The target is the anti-sigma F factor antagonist from Eubacteriales, a small protein that helps regulate bacterial sporulation.

Target sequence: MDKVQLKYETNNNTLIVELEGELDHHVAEDIRIELDDIIERKRIRNLIFDMGLLHFMDSSGIGVIMGRYKNISKLGGKVAVVEVPDKIDKIFTLAGLYRIVEKYQNKREAINRM

The starting design, a 93-residue minibinder: PSPEQREIDAKILVVLKPQTKPAKKRMRELFDEGTEESLKEGIEVFVDMFRVLMKYSVPGSDELGDALMAVYNKVLTKKLRVVAENEAAAANQ

In silico complex, binder last:
């Protein structure tokens, strides 16, 4: 049984998405659809992924982030990750993700610096 | 968009398209080599070109980015699976 929980918070045109559990190919498509809907409906321009409660990710999770980077970039916005656990940080480094998304310690820092 | 903007967009695509083909070829060469350093270099080639395509996003650039992404996704999936298998093996020691 694959479980991921998403919680959302909006600060102006910035969406903060807290990911809890496991982000893999079983859930990636549903997450893509849900995030794209929220971004459009709320006219989001910047996106923050809070990784603090995420304990597993595969390449499908990287695809979710990259796809949102593509869409947010077209709007002139930025994508960031915060609260990145060490295990996930190694995956992001391996994937070259930090060349395109920003890393901050927590959502407060990301909001202030974006 | 204005006729002037359409002309600018077309010129940007003319520049981007011939850069993407060598980047894709270089990615495949590095991924085929298969060493840790060549895989890292290949991912860097992808990310650098992908960032350029997104910075200068114009009609037609999505297909260029998708083509690079497909090569990247295949290699990344394989690499992350190997890392997970190695971690599982280490945990059983």
């Amino acid at each position: 049984m694959d479980k991921v929980q998403l919680k959302y918070e909006t600060n102006n045109n910035t969406l903060i998405v807290e990911l809890e559990g496991e982000l893999d190919h079983h859930v990636a498509e549903d997450i893509r659809i849900e995030l794209d809907d929220i971004i459009e409906r709320k006219r989001i321009r910047n996106l923050i992924f809070d990784m603090g409660l995420l304990h597993f990710m595969d390449s499908s999770g990287i695809g979710v982030i990259m796809g949102r980077y593509k869409n947010i970039s077209k709007l002139g916005g930025k994508v960031a990750v915060v609260e990145v656990p060490d295990k996930i940080d190694k995956i992001f480094t391996l994937a070259g993700l930090y060349r395109i998304v920003e890393k901050y310690q927590n959502k407060r820092e990301a909001i202030n610096r974006m | 968009p204005s006729p002037e903007q359409r002309e600018i967009d077309a010129k940007i695509l003319v520049v981007l398209k011939p850069q993407t083909k060598p980047a894709k070829k270089r990615m495949r060469e590095l991924f085929d080599e298969g060493t840790e350093e060549s895989l890292k270099e290949g991912i860097e080639v992808f990310v650098d070109m992908f960032r350029v395509l997104m910075k200068y996003s114009v009609p037609g650039s999505d297909e260029l980015g998708d083509a690079l992404m497909a090569v990247y996704n295949k290699v990344l999936t394989k690499k992350l699976r190997v890392v997970a298998e190695n971690e599982a093996a280490a945990a059983n020691q």

The site on the target is mostly helical. Ile62, Met66, Tyr69, Ile91, Leu94, Ala95 and Ile100 provide a largely hydrophobic surface, accompanied by polar Asp58 and Ser59 and positively charged Lys70, Lys74 and Arg99. The binder meets it with helices 2 and 3.

Nothing here is measured in an assay: the structures and all effects on binding are a model's predictions. Each mutant is built on, and compared with, the best design so far, called the incumbent.

## Mutant 1: L76F/E87D

On binder helix 3, Leu76 rests against the target's Ser59, Ile62 and Ala95, while Glu87 grazes target Lys87. What happens with an aromatic ring at 76 and a shorter acid at 87?

Result: The mutant is predicted to bind much more weakly, and no reliable binding pose emerges. Phenylalanine may be too bulky here, though the two mutations cannot be judged separately.

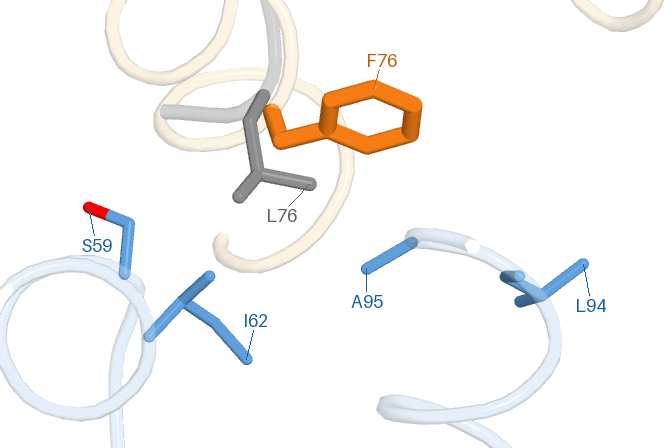
L76F beside target Ser59, Ile62, Leu94 and Ala95, with the old side chain gray, the new one orange and target residues blue. These views use one predicted model apiece and draw its polar contacts as dashes; the text counts only contacts that most of the models share.

## Mutant 2: E44L/D48I

Two acids on binder helix 2 meet target Arg99: Glu44 lies against it and Asp48 forms a salt bridge. How do hydrophobic replacements fare?

Result: They are predicted to impair binding severely. The binder adopts a different pose, with its Ile48 against target Ser59 and Ala95 and its Leu44 lacking a steady partner. Removing both charges while adding greasy surface probably favors this other arrangement.

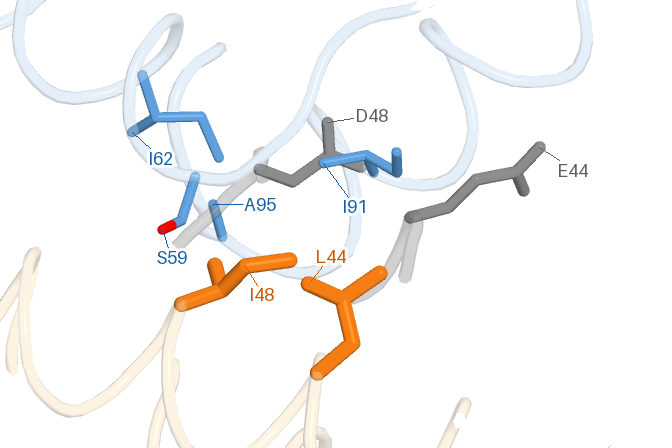
E44L/D48I with target Ser59, Ile62, Ile91 and Ala95, the old binder overlaid on the new pose.

## Mutant 3: Y72L/K79M

Tyr72, on binder helix 3, contacts target Ile62 and hydrogen-bonds to the backbone of Ala95. Binder Lys79 lies along target Leu94. What if both become aliphatic?

Result: This mutant is predicted to bind more weakly. Binder Leu72 only brushes target Met66, and Met79 hardly reaches Leu94. Contacts elsewhere come and go, but the likeliest cost is the tyrosine's packing and hydrogen bond.

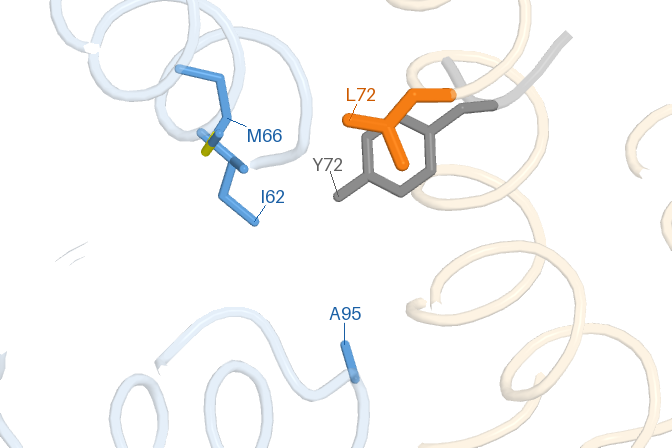
Y72L with target Ile62, Met66 and Ala95.

## Mutant 4: L80S

Farther along helix 3, binder Leu80 sits against the target's Asp58, Ser59 and Ile91. Does serine suit these partly polar surroundings?

Result: L80S is predicted to impair binding greatly, leaving no well-defined complex. Serine is probably too small and polar to cover the surface that leucine buries.

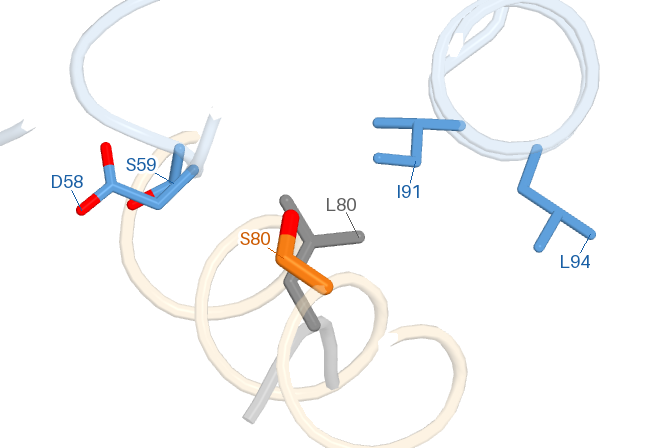
L80S with target Asp58, Ser59, Ile91 and Leu94.

## Mutant 5: E44I

Binder Glu44 leans on target Arg99. Can the branched hydrocarbon of isoleucine do the same job?

Result: The binder is predicted to bind far more weakly and cannot be placed with confidence. This suggests that a negative charge near the arginine matters, even without a direct salt bridge.

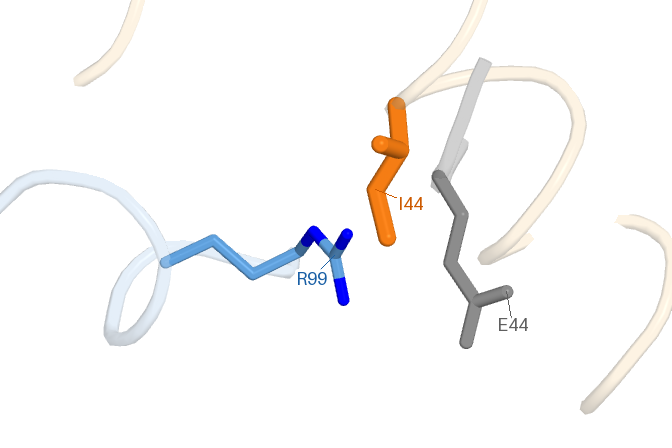
E44I near target Arg99, the mutant overlaid on the earlier design's pose.

## Mutant 6: V47D

Val47, on binder helix 2, also touches target Arg99. What does another acid beside that arginine do?

Result: The mutation is predicted to impair binding sharply, with no dependable pose. Position 47 probably lies too deep in the interface for a charge, which is costly to strip of water.

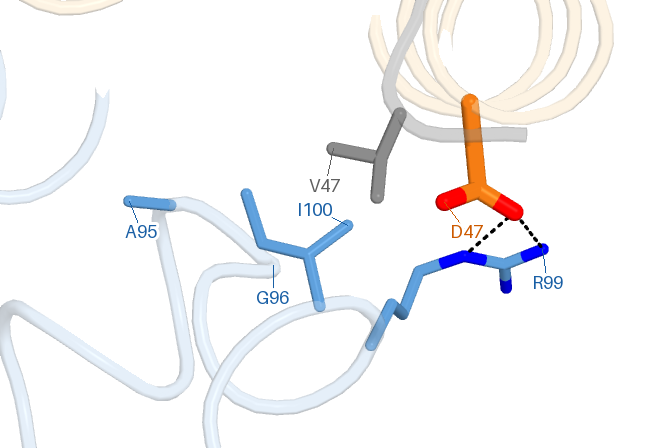
V47D with target Ala95, Gly96, Arg99 and Ile100.

## Mutant 7: V83W

Val83, late in binder helix 3, makes only glancing contact with target Leu94. What comes of a much larger side chain?

Result: Predicted binding is about the same, so the starting design remains the incumbent. Tryptophan reaches the target's Lys87, Lys90, Ile91 and Leu94, and the contacts do not explain why this brings no gain.

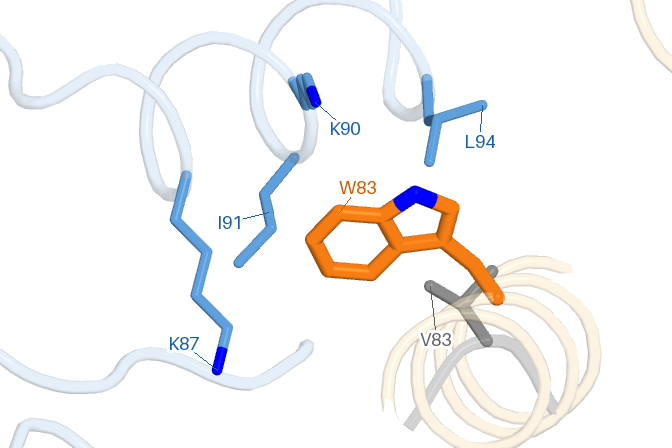
V83W with target Lys87, Lys90, Ile91 and Leu94.

## Mutant 8: D48L

Binder Asp48 pairs with target Arg99. What happens when it becomes leucine while the binder's Glu44 stays?

Result: The mutant is predicted to bind much more weakly. The pose changes again, putting the leucine against target Ser59, Ile62, Ile91, Leu94 and Ala95. As with isoleucine, a hydrophobic residue at 48 seems to compete for the patch that helix 3 otherwise covers.

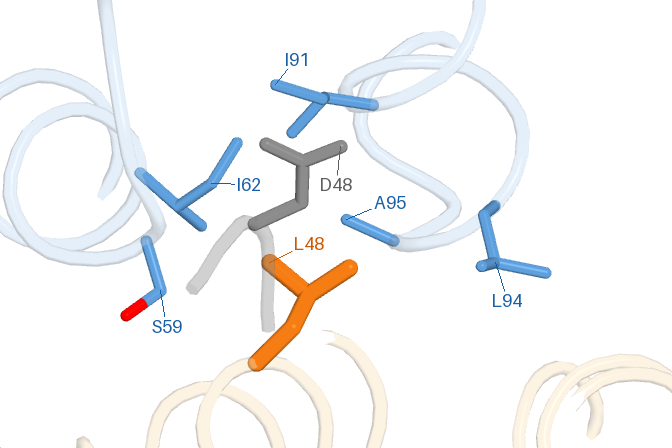
D48L with target Ser59, Ile62, Ile91, Leu94 and Ala95, the old binder overlaid on the new pose.

## Mutant 9: E44Q/S57E

Glutamine keeps the shape of binder Glu44, next to target Arg99, but drops its charge. Glutamate adds a charge at Ser57, a binder loop residue that skims target Lys74. How does the exchange work out?

Result: It is predicted to impair binding heavily, and no convincing pose is found. Alongside E44I, this points to the lost charge at 44, although S57E may contribute.

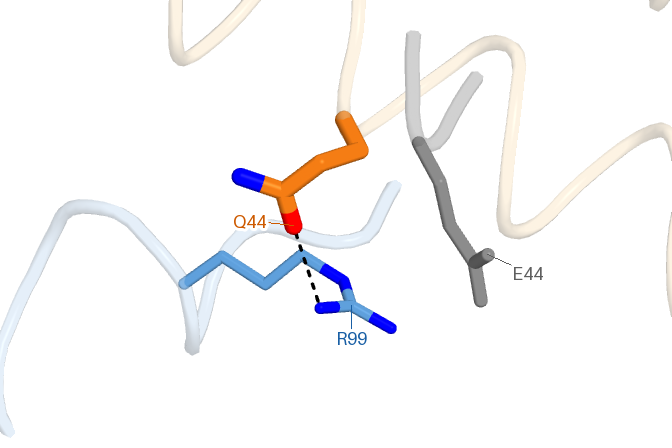
E44Q beside target Arg99.

## Mutant 10: Y72I

Can isoleucine stand in for binder Tyr72, which touches target Ile62 and hydrogen-bonds to the Ala95 backbone?

Result: Y72I is predicted to bind far more weakly, with its placement on the target uncertain. Like the leucine tried earlier, isoleucine lacks both the reach and the hydroxyl of tyrosine, and either could matter.

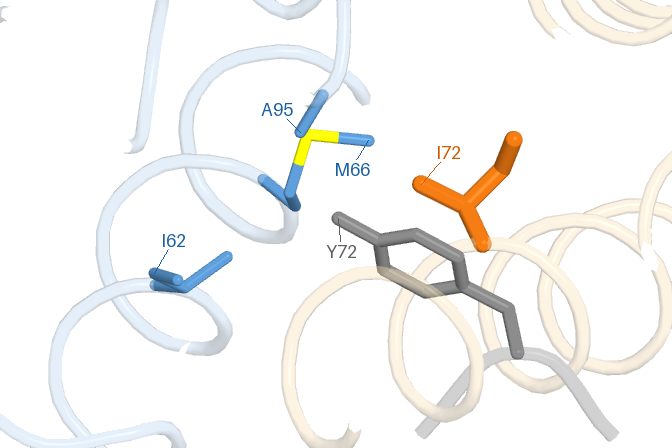
Y72I with target Ile62, Met66 and Ala95.

## Mutant 11: L76N

Binder Leu76 covers the target's Ser59, Ile62 and Ala95. What does a polar residue of similar size do here?

Result: Predicted binding is essentially unchanged, and the mutation is not kept. Asparagine retains only the Ala95 contact. Elsewhere, binder Ile43, Phe46 and Met54 pick up target Arg99, Ile100 and Lys74, respectively, while binder Val47 and Asp48 lose Arg99 and binder Phe50 loses Met66. These shifts may roughly cancel.

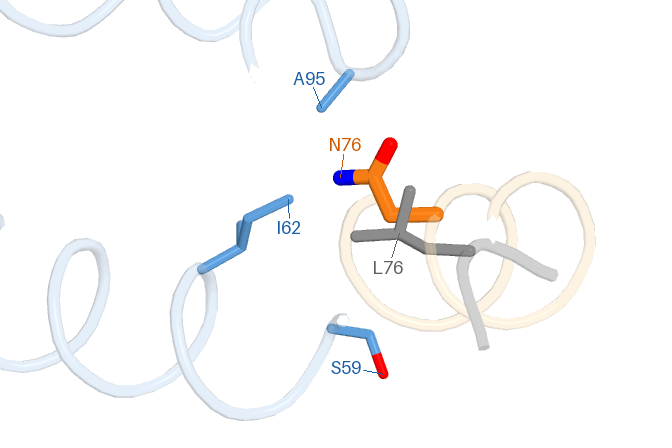
L76N with target Ser59, Ile62 and Ala95.

## Mutant 12: I43Q/E87Q

Ile43, on binder helix 2, lightly contacts target Leu94, Ala95 and Gly96, and binder Glu87 just reaches target Lys87. What if both become glutamine?

Result: The pair is predicted to impair binding severely, with no trustworthy pose. Such faint contacts do not explain so large an effect, and either mutation could be responsible.

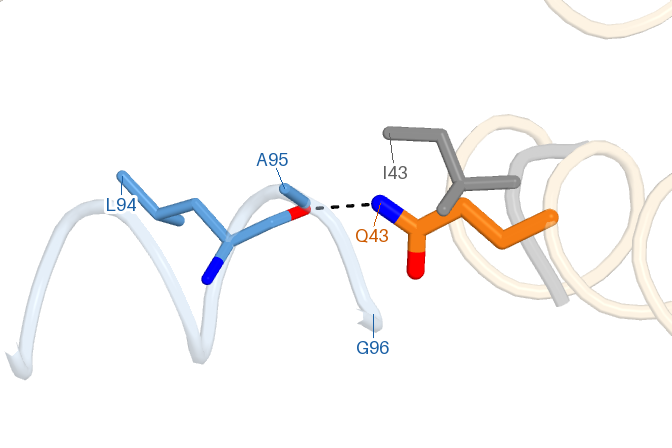
I43Q with target Leu94, Ala95 and Gly96.

## Mutant 13: K79W/L80M

Binder Lys79 touches target Leu94, and its neighbor Leu80 meets target Asp58, Ser59 and Ile91. How do tryptophan and methionine compare?

Result: The mutant is predicted to bind more tightly and becomes the incumbent. Both positions keep their partners, while binder Ile43 gains target Ala95, and binder Val47 and Phe50 gain Ile100. The two mutations may seat the binder more snugly, but neither can be credited alone.

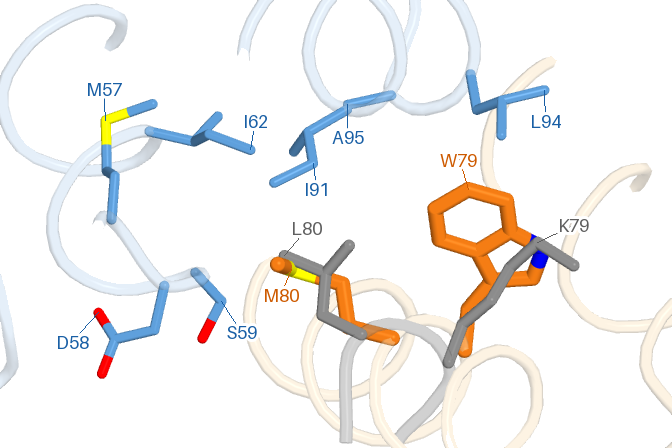
K79W/L80M with target residues including Asp58, Ser59, Ile91 and Leu94.

## Mutant 14: G65T

Gly65, in binder helix 3, has no side chain and scarcely meets target Lys70. What does threonine change?

Result: G65T is predicted to improve binding and is carried forward. Threonine rests against Lys70, which loses its contact with binder Phe50 and its salt bridge to binder Asp62. Binder Glu44 gains a salt bridge to target Arg99. Filling the space beside the lysine probably helps, and replacing glycine may steady the helix.

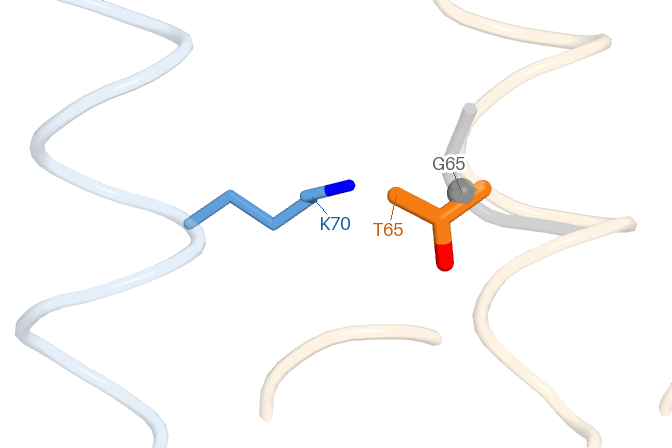
G65T beside target Lys70.

## Mutant 15: V47L

In the incumbent, Val47 nestles among the target's Gly96, Arg99 and Ile100. How does leucine, one carbon larger, fit?

Result: The mutant is predicted to bind more weakly, so valine stays. Leucine keeps Gly96 and Arg99 but loses Ile100, suggesting that shape matters here as well as hydrophobicity.

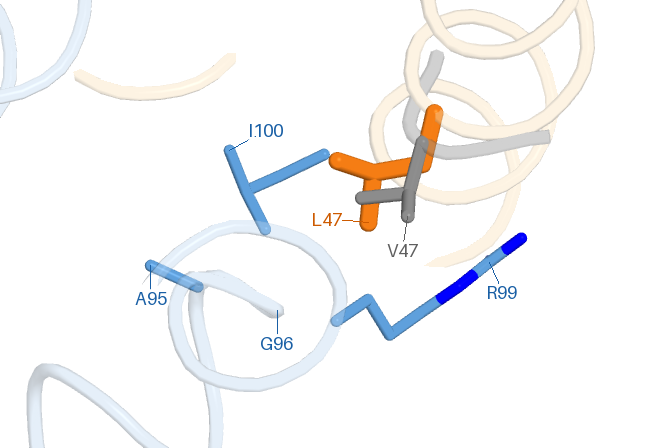
V47L with target Ala95, Gly96, Arg99 and Ile100.

## Mutant 16: T65I

Binder Thr65 lies against target Lys70. What happens with isoleucine, which is similarly branched but has no hydroxyl?

Result: It is predicted to bind about equally well, and threonine is retained. Isoleucine also contacts Lys70, so the hydroxyl appears less important than having a side chain there.

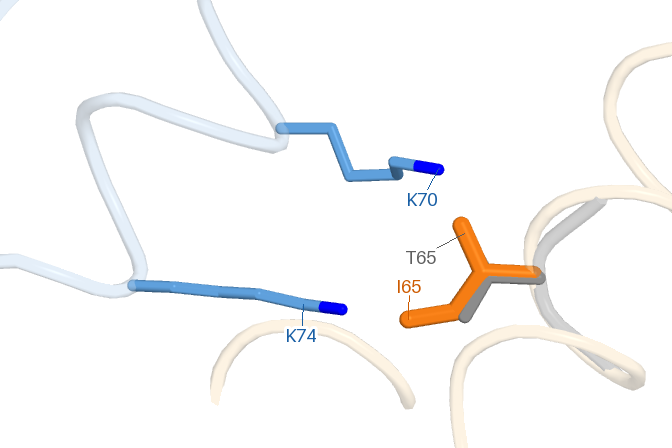
T65I with target Lys70 and Lys74.

## Mutant 17: N73M/W79L

On binder helix 3, Asn73 has no consistent target partner, and Trp79 leans on target Leu94. What follows from a longer, nonpolar residue at 73 and a smaller one at 79?

Result: The pair is predicted to improve binding, giving a new incumbent. Binder Met73 reaches target Ser59 and Gly63, while binder Leu79 keeps the Leu94 contact and is joined there by Val83. Methionine's added packing is a plausible cause, though it is not tested alone.

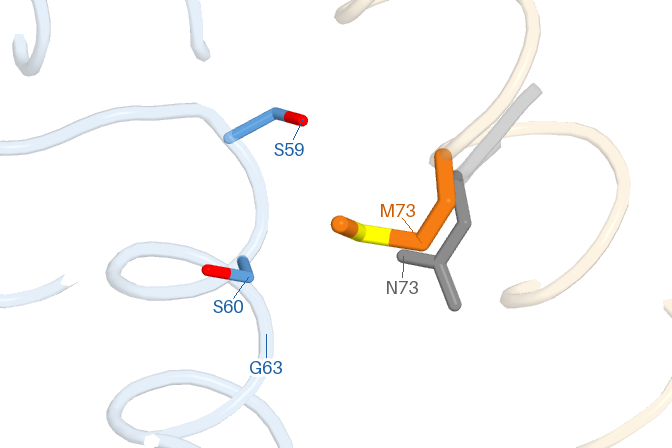
N73M with target Ser59, Ser60 and Gly63.

## What this target wants

The best design is mutant 17, which carries G65T/N73M/K79L/L80M relative to the start. It is predicted to bind far more tightly than the starting design, with a confidently modelled interface.

Final sequence: PSPEQREIDAKILVVLKPQTKPAKKRMRELFDEGTEESLKEGIEVFVDMFRVLMKYSVPGSDELTDALMAVYMKVLTKLMRVVAENEAAAANQ

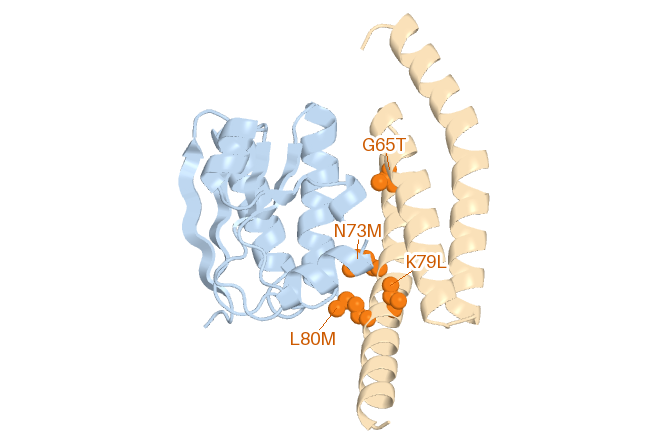
The final complex, with the target pale blue, the binder pale orange and side chains that differ from the start as orange spheres.

The predictions favor a largely hydrophobic face on binder helix 3. That means tyrosine at 72 to reach the target's Ala95 backbone, a sizeable nonpolar residue such as methionine at 80, and threonine or isoleucine at 65 against target Lys70. Methionine at 73 and leucine at 79 are favored as a pair. Position 76 accepts leucine or asparagine, and extra bulk at 83 brings no predicted gain.

On binder helix 2, they favor compact valine at 47 and acids at 44 and 48 facing target Arg99. The binder's Phe46, Phe50, Met54 and Met69 cover the region around target Met66 and Tyr69, while its Asp62, Asp66 and Glu87 pair with target Lys74, Lys70 and Lys90, though no mutant isolates these roles.

The predictions argue against removing the acids at 44 and 48, placing aspartate or leucine at 47, trading Tyr72 for an aliphatic residue, or shrinking position 80 to serine. Phenylalanine at 76 and glutamine at 43 are also suspect, although each appears only alongside a mutation at 87.